The target is an adhesin from Pseudomonadota.

Target sequence: MMAGILIPGKKIPDVGAVIVSDSVAFSAKQLDKKFKHAIDFDIVTTKKNPETLKQYETAIKSHLDDAATTENGTYGFVKDSKVFFNSNTNNAVVIDKSGEFITGFKVIPGTPQYDNYMKNGILR

Starting minibinder sequence: QSELDKMVDELKKQGVSDEDAERFKEILKIANPKKKLKEMEKLMKKLKFKGFKEEDGEPEFMLIYPFLSKNEAKAFAGIASILFP

This is the structural model for those sequences.
């Protein structure tokens, strides 16, 4: 049941909703390693530097905090990880059990990876 | 040293063999976009088969983006996300 009964002109979070991005650790090393996916989050630059790495981090936080983003399933390469998937963009963000950002990318409909995630809840 | 040669050198630092890094350079010279991306996909699959994956470290394929058109870069990014999620 949706706990966020709408009050006109006021945004109320769902029951159990948290600001997910506040609980996530973003290491510079992991952001650098995964910046190859930044274009999936509309970061269209070809330059990797502190500013564009921050843009990617900011885009990941926006994804995590988007109302349409849901926590569902695990990333098959990281035990006990969490997948935060947005059905409007098909973007997924992976957070490990310690709260560290692992990766973020667009899951492509029609691929085995997309089908496996939708059927079995395992992004792989 | 040209920007393309710098890209090749950086791929070698990422663990890409000399042969495969030079192959990226040759593929980027292909005029036909569809053929270019097809050859890129074949090379990236070869690298994945050779063990380039997330836990083993992987090449920074976005080093190639400056040498691609906007549409080619989007298509390449899709390939990369499937092969190296």
């Amino acid at each position: 049941m949706m706990a966020g009964i709408l009050i006109p002109g006021k945004k109320i979070p769902d029951v159990g909703a948290v600001i997910v991005s506040d609980s996530v650790a973003f290491s510079a090393k992991q952001l650098d390693k995964k910046f190859k996916h930044a274009i999936d989050f509309d970061i269209v630059t070809t330059k990797k530097n502190p500013e564009t790495l921050k843009q990617y981090e900011t885009a990941i936080k926006s994804h995590l905090d988007d109302a349409a983003t849901t926590e569902n399933g695990t990333y098959g390469f990281v035990k006990d990880s969490k997948v935060f998937f947005n059905s409007n963009t098909n973007n997924a963000v992976v957070i490990d059990k310690s709260g560290e950002f692992i990766t973020g990318f667009k899951v492509i409909p029609g691929t085995p990876q997309y089908d496996n995630y939708m059927k079995n809840g395992i992004l792989r | 040293q040209s920007e393309l040669d710098k890209m090749v050198d950086e791929l070698k630092k990422q663990g890409v063999s000399d042969e495969d890094a030079e192959r990226f350079k040759e593929i980027l010279k292909i005029a036909n976009p569809k053929k270019k991306l097809k050859e890129m996909e074949k090379l990236m699959k070869k690298l994945k088969f050779k063990g380039f994956k997330e836990e083993d470290g992987e090449p920074e394929f976005m080093l190639i983006y400056p040498f691609l058109s906007k549409n080619e870069a989007k298509a390449f990014a899709g390939i990369a996300s499937i092969l190296f999620p």

All structures and binding effects described here are predictions, and none has been measured.

## Candidate 1: Pro85 to Gln

The binder bearing Pro85 to Gln is predicted to fall far short of the starting design, which remains the current lead. Pro85, the binder's last residue, rests against target Phe105 and hydrogen-bonds through its backbone to target Lys34. With Gln, no reliable binding mode emerges. A flexible, polar side chain probably suits that aromatic surface less well than a compact ring.

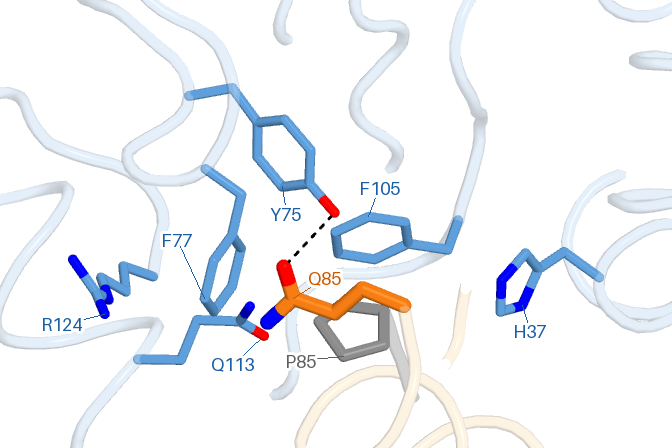
Pro85 to Gln, with the old side chain in gray, the new one in orange and target residues, including Tyr75, Phe77 and Phe105, in blue. In every panel, a dashed line is a polar contact in that particular model; a bond that most other predictions lack is treated as absent in the text.

## Candidate 2: Phe49 to Glu

Modelling places Phe49 to Glu far above the current lead, and the edit is carried forward. Neither residue, in the binder's third helix, makes steady contact with the target, so the effect is presumably indirect. Elsewhere, binder Ser81 trades hydrogen bonds to target His37 and Asp40 for a backbone bond to target Gln113. Binder Ile82 also meets Gln113, and binder Pro85 adds a backbone bond to His37.

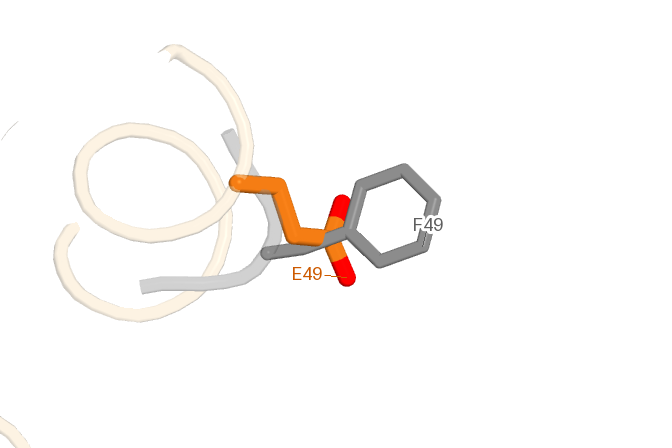
Phe49 to Glu, with no target residue near enough to draw.

## Candidate 3: Glu60 to Phe

With Glu60 to Phe, the binder is expected to hold the target much more loosely than the current lead. Glu60 sits in a binder loop and forms a salt bridge with target Lys48, although it also lies near the like charge of target Asp32. Phe cannot pair with the lysine in that way, which may be why the variant has no convincing bound structure.

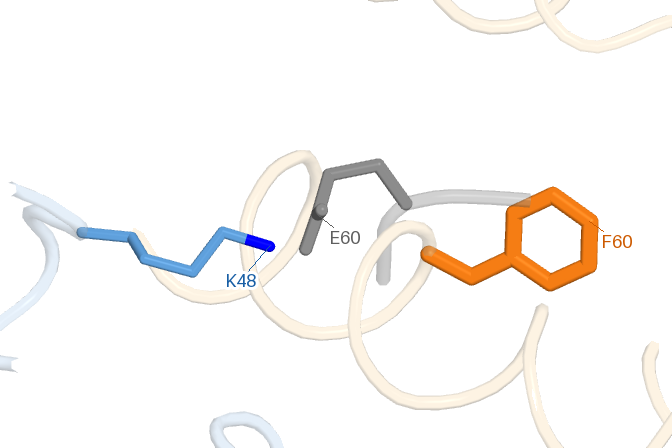
Glu60 to Phe, overlaid on the earlier design's pose beside target Lys48.

## Candidate 4: Tyr65 to Lys

Against the target, the Tyr65 to Lys variant is predicted to perform far worse than the current lead. From the binder's fourth helix, Tyr65 hydrogen-bonds to the backbone of target Lys36 and leans on target Thr46. The variant cannot be placed with confidence. Likely reasons are the missing ring and a new positive charge facing a lysine-rich surface.

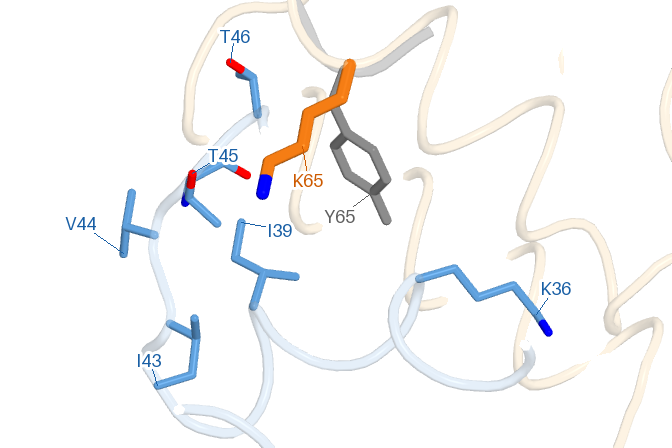
Tyr65 to Lys, overlaid on the earlier design's pose near target Lys36, Ile39 and Thr46.

## Candidate 5: Ala77 to Lys

The binder bearing Ala77 to Lys is computed to trail the current lead by a wide margin. Ala77, in the binder's fifth helix, only grazes target Lys36, His37, Ile39 and Asp40. Lys could in principle pair with Asp40, yet no dependable complex appears, suggesting there is too little room for a long side chain.

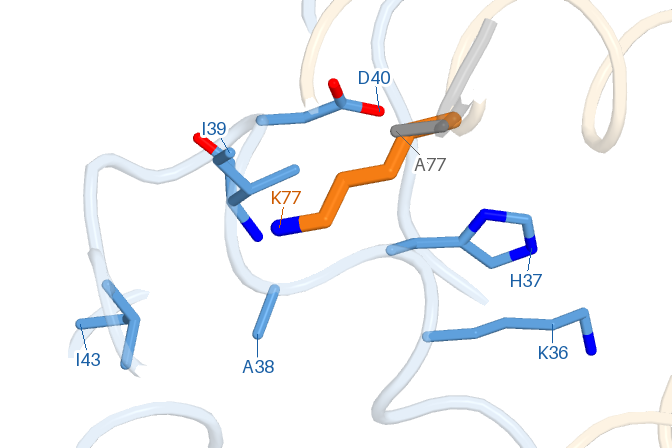
Ala77 to Lys, overlaid on the earlier design's pose near target Lys36, His37, Ile39 and Asp40.

## Candidate 6: Glu60 to Tyr

The prediction puts Glu60 to Tyr far below the current lead. As with Phe, the binding mode becomes uncertain. Tyr offers a hydroxyl for hydrogen bonding, but that is apparently no substitute for the carboxylate that pairs with target Lys48.

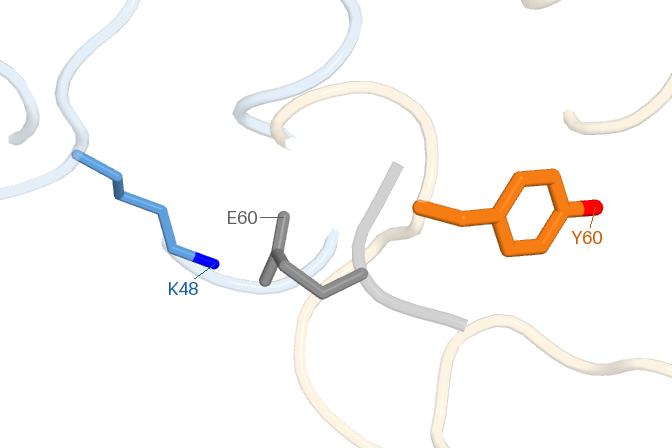
Glu60 to Tyr beside target Lys48.

## Candidate 7: Pro66 to Ala

For Pro66 to Ala, predicted binding is much weaker than for the current lead. Both residues touch target Thr46 from the binder's fourth helix. However, binder Tyr65 loses its own contact with Thr46 and binder Glu55 loses a backbone hydrogen bond to target Lys33, while binder Glu58 gains contact with target Lys36. Proline's rigidity may help position the residues around it.

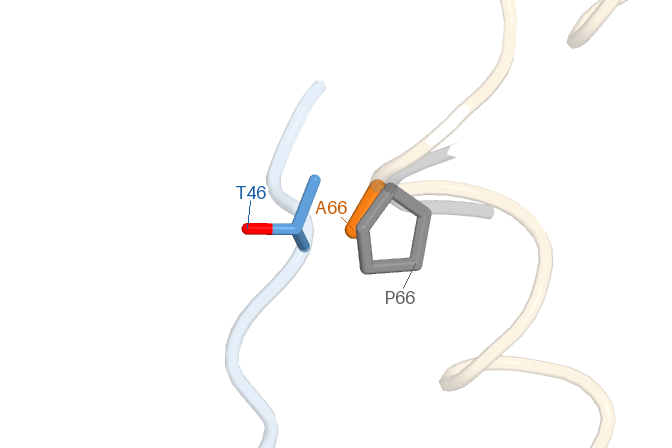
Pro66 to Ala beside target Thr46.

## Candidate 8: Glu55 to Asp

The Glu55 to Asp variant fares far worse than the current lead in the modelling. Glu55, in a binder loop, makes a backbone hydrogen bond to target Lys33, whereas the Asp variant finds no well-defined position on the target. Asp keeps both the charge and the backbone atoms, so the contacts do not explain the drop.

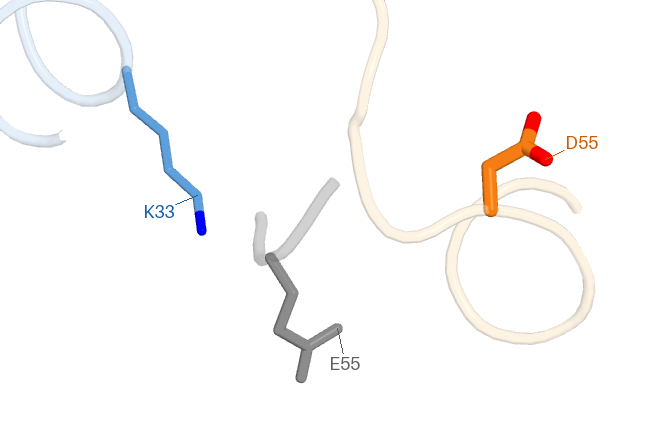
Glu55 to Asp, overlaid on the earlier design's pose beside target Lys33.

## Candidate 9: Glu60 to Asp

The binder bearing Glu60 to Asp is predicted to outperform the current lead and takes its place. Asp keeps the salt bridge to target Lys48 and no longer sits close to target Asp32. The shorter acid plausibly eases repulsion while preserving the attraction that Phe and Tyr give up. The gain comes despite binder Glu54, Tyr65 and Lys74 losing contacts with target Lys33, Thr46 and Ile39, respectively.

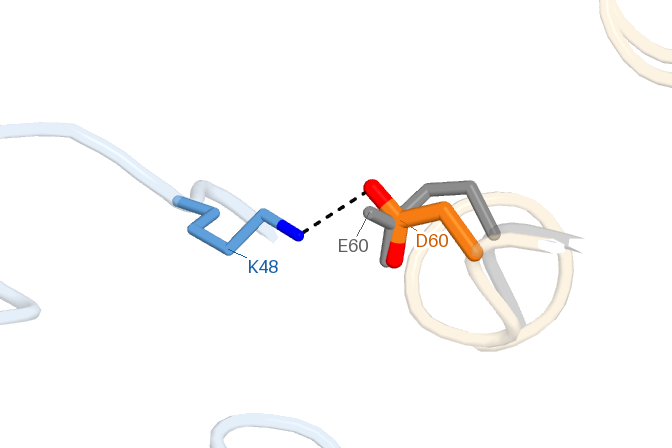
Glu60 to Asp beside target Lys48.

## Candidate 10: Ala77 to Tyr

Modelling ranks Ala77 to Tyr far beneath the current lead. Ala lightly brushes target Lys36, Ile39 and Asp40, and with Tyr there is no trustworthy bound arrangement. Lys and Tyr differ greatly in chemistry, so their bulk is the likeliest shared problem.

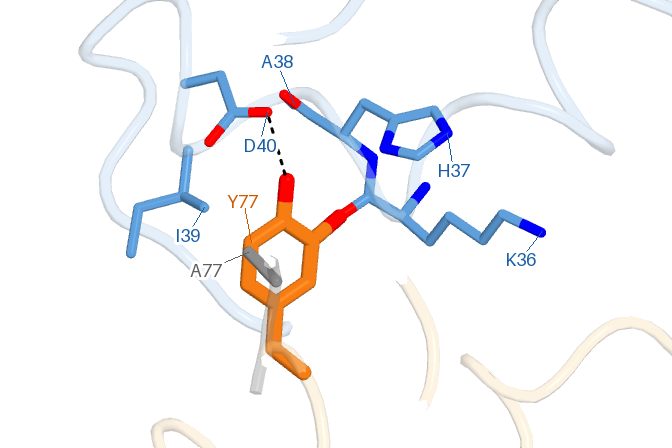
Ala77 to Tyr near target Lys36, His37, Ile39 and Asp40.

## Candidate 11: Phe84 to Gln

With Phe84 to Gln, binding is expected to be far looser than with the current lead. Phe84, in the binder's tail, makes backbone hydrogen bonds to target Lys36 and His37. Gln could make the same bonds, yet the variant does not settle convincingly on the target. Perhaps the ring helps hold the tail in shape.

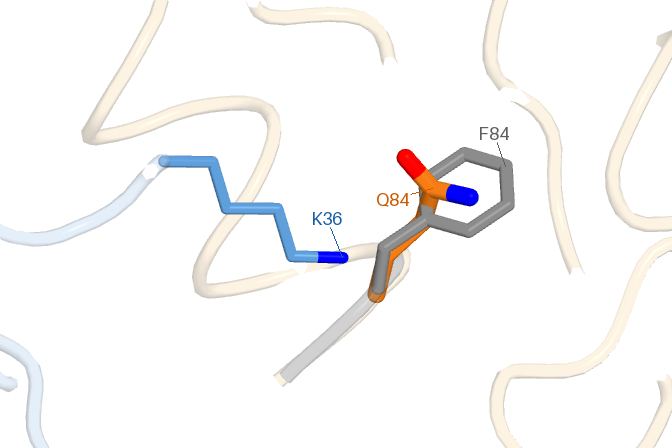
Phe84 to Gln beside target Lys36.

## Candidate 12: Leu37 to Ile

Against the target, the binder's Leu37 to Ile variant is predicted to perform about on par with the current lead, and the edit is not kept. Neither side chain steadily engages the target from this spot in the third helix, which fits a neutral exchange of similar hydrophobic residues.

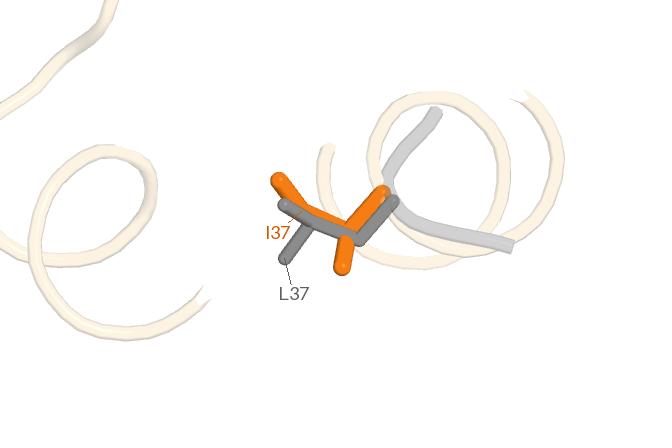
Binder Leu37 to Ile, with no target residue near enough to draw.

## Candidate 13: Met62 to Trp

The binder bearing Met62 to Trp is computed to do much worse than the current lead. Met62, in the fourth helix, nestles against target Phe35, Lys36 and Thr46. Trp keeps Phe35 and Thr46 and reaches target Thr45, Lys47 and Lys48, but gives up Lys36, while binder Pro66 loses Thr46. The rigid indole seems to disturb a fit that suits flexible Met, even though it touches more residues.

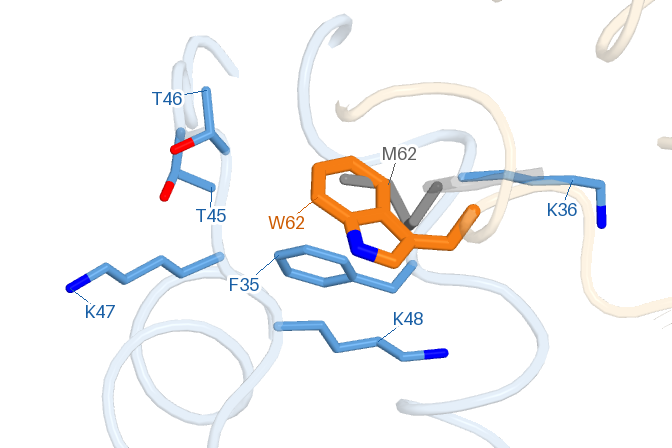
Met62 to Trp among target Phe35, Lys36, Thr45, Thr46, Lys47 and Lys48.

## Candidate 14: Phe84 to Ile

The prediction places Phe84 to Ile far below the current lead. Ile lies against target Lys36 and keeps the backbone bond to it, but the bond to target His37 disappears, as does binder Pro85's contact with target Phe77. Binder Lys70 and Lys74 gain contacts with target Val44 and Ile39, respectively. Taken with Gln, this suggests that the tail depends on Phe's shape and that hydrophobicity alone is insufficient.

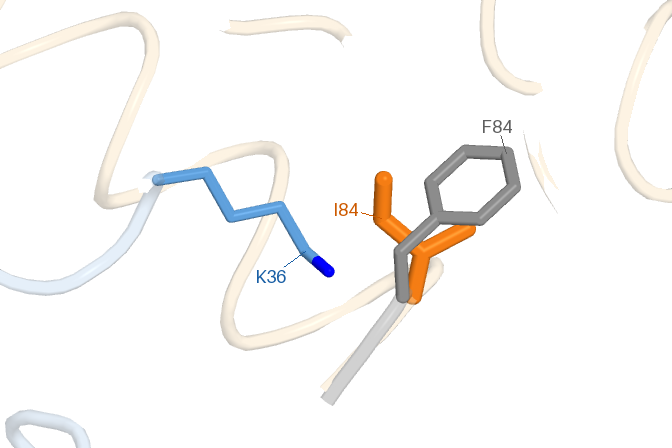
Phe84 to Ile beside target Lys36.

## Candidate 15: Pro85 to Tyr

For Pro85 to Tyr, modelled binding is much weaker than for the current lead. Pro85 now sits against target Tyr75, Phe77 and Phe105, with backbone hydrogen bonds to target Lys34, His37 and Thr103. Tyr, like Gln, leaves the complex poorly defined. Both probably lack the compact, constrained shape that lets the terminus make these contacts together.

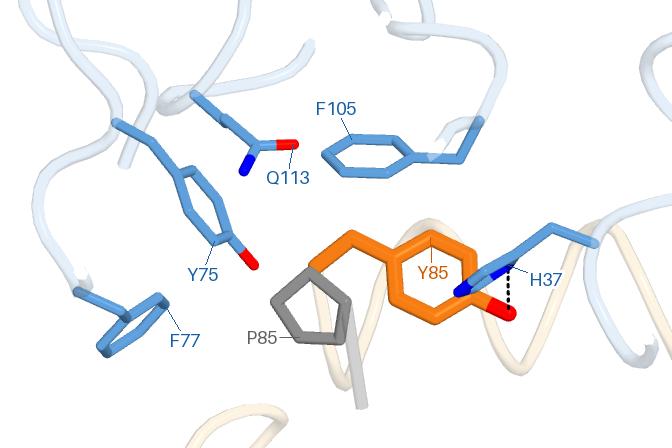
Pro85 to Tyr near target His37, Tyr75, Phe77 and Phe105.

## Candidate 16: Ala80 to Leu

The Ala80 to Leu variant is predicted to perform better than the current lead, and the edit is carried forward. Both residues contact target Lys36 from the fifth helix, but Leu may cover more of the lysine's hydrocarbon stem. Binder Tyr65 also gains contact with target Ile39, and binder Ser81 gains a hydrogen bond to the backbone of target Lys106.

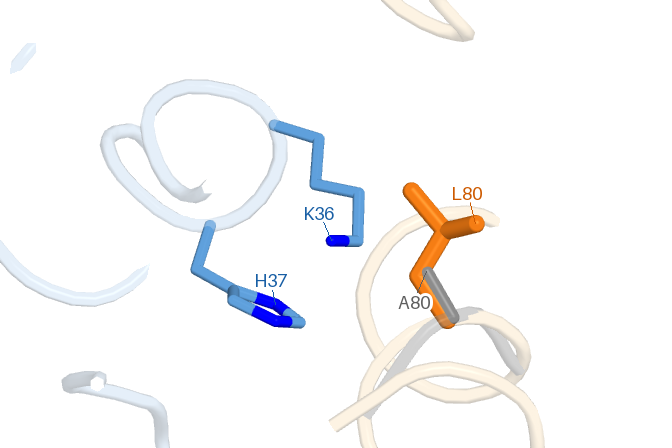
Ala80 to Leu beside target Lys36 and His37.

## Candidate 17: Ser81 to Ala

The binder bearing Ser81 to Ala is expected to behave much like the current lead, so Ser stays. In the current lead, Ser81 hydrogen-bonds to target Asp40 and the backbone of target Lys106. Ala loses both bonds but retains contact with target Phe105 and the backbone bond to target Gln113. The hydroxyl seems to add little, perhaps because its bonds merely replace ones to water.

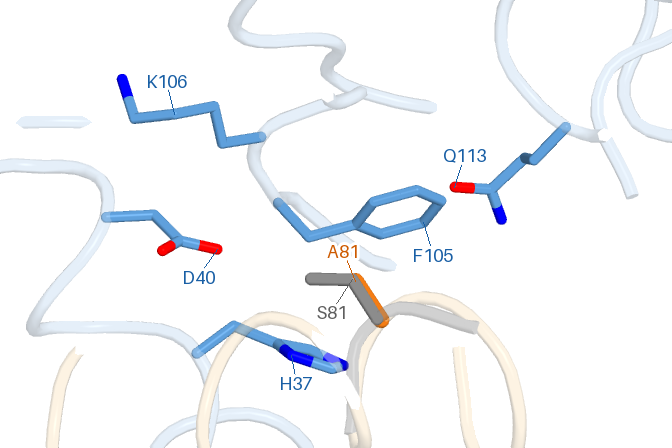
Ser81 to Ala near target Asp40, Phe105, Lys106 and Gln113.

## What the predictions favor

The best design overall is candidate 16, which combines Phe49 to Glu, Glu60 to Asp and Ala80 to Leu. It is predicted to be far better than the start, and its interface is modelled with confidence.

Final sequence: QSELDKMVDELKKQGVSDEDAERFKEILKIANPKKKLKEMEKLMKKLKEKGFKEEDGEPDFMLIYPFLSKNEAKAFAGILSILFP

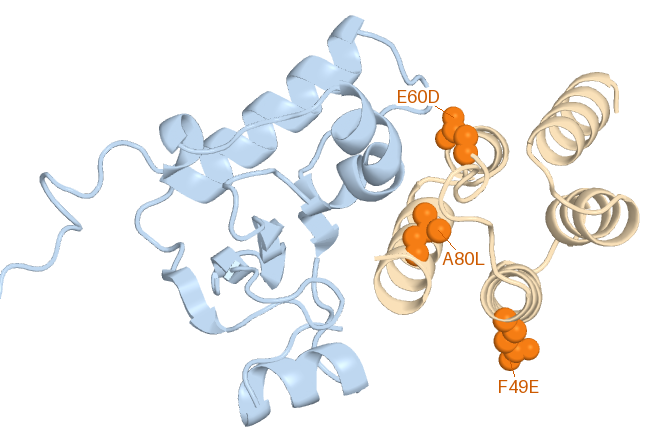
The final complex, with the target in pale blue, the binder in pale orange and side chains that differ from the start as orange spheres.

The predictions favor a binder that surrounds target Lys36, with Glu58 pairing with its charge, Met62, Tyr65 and Leu80 supplying nonpolar contact, and Tyr65 also bonding to its backbone. In the binder's tail, they favor Phe84 and Pro85, whose backbones bond to the target while the proline ring meets target Tyr75, Phe77 and Phe105.

Binder position 60 does best with a short acid facing target Lys48, and position 66 with Pro against target Thr46. Away from the interface, Glu is strongly preferred to Phe at binder position 49. Binder position 81 accepts Ser or Ala, and position 37 accepts Leu or Ile.

On the binder, the predictions argue against large side chains at 77, Trp at 62, Lys at 65, aromatics at 60, shortening Glu55, and replacing Pro66, Phe84 or Pro85.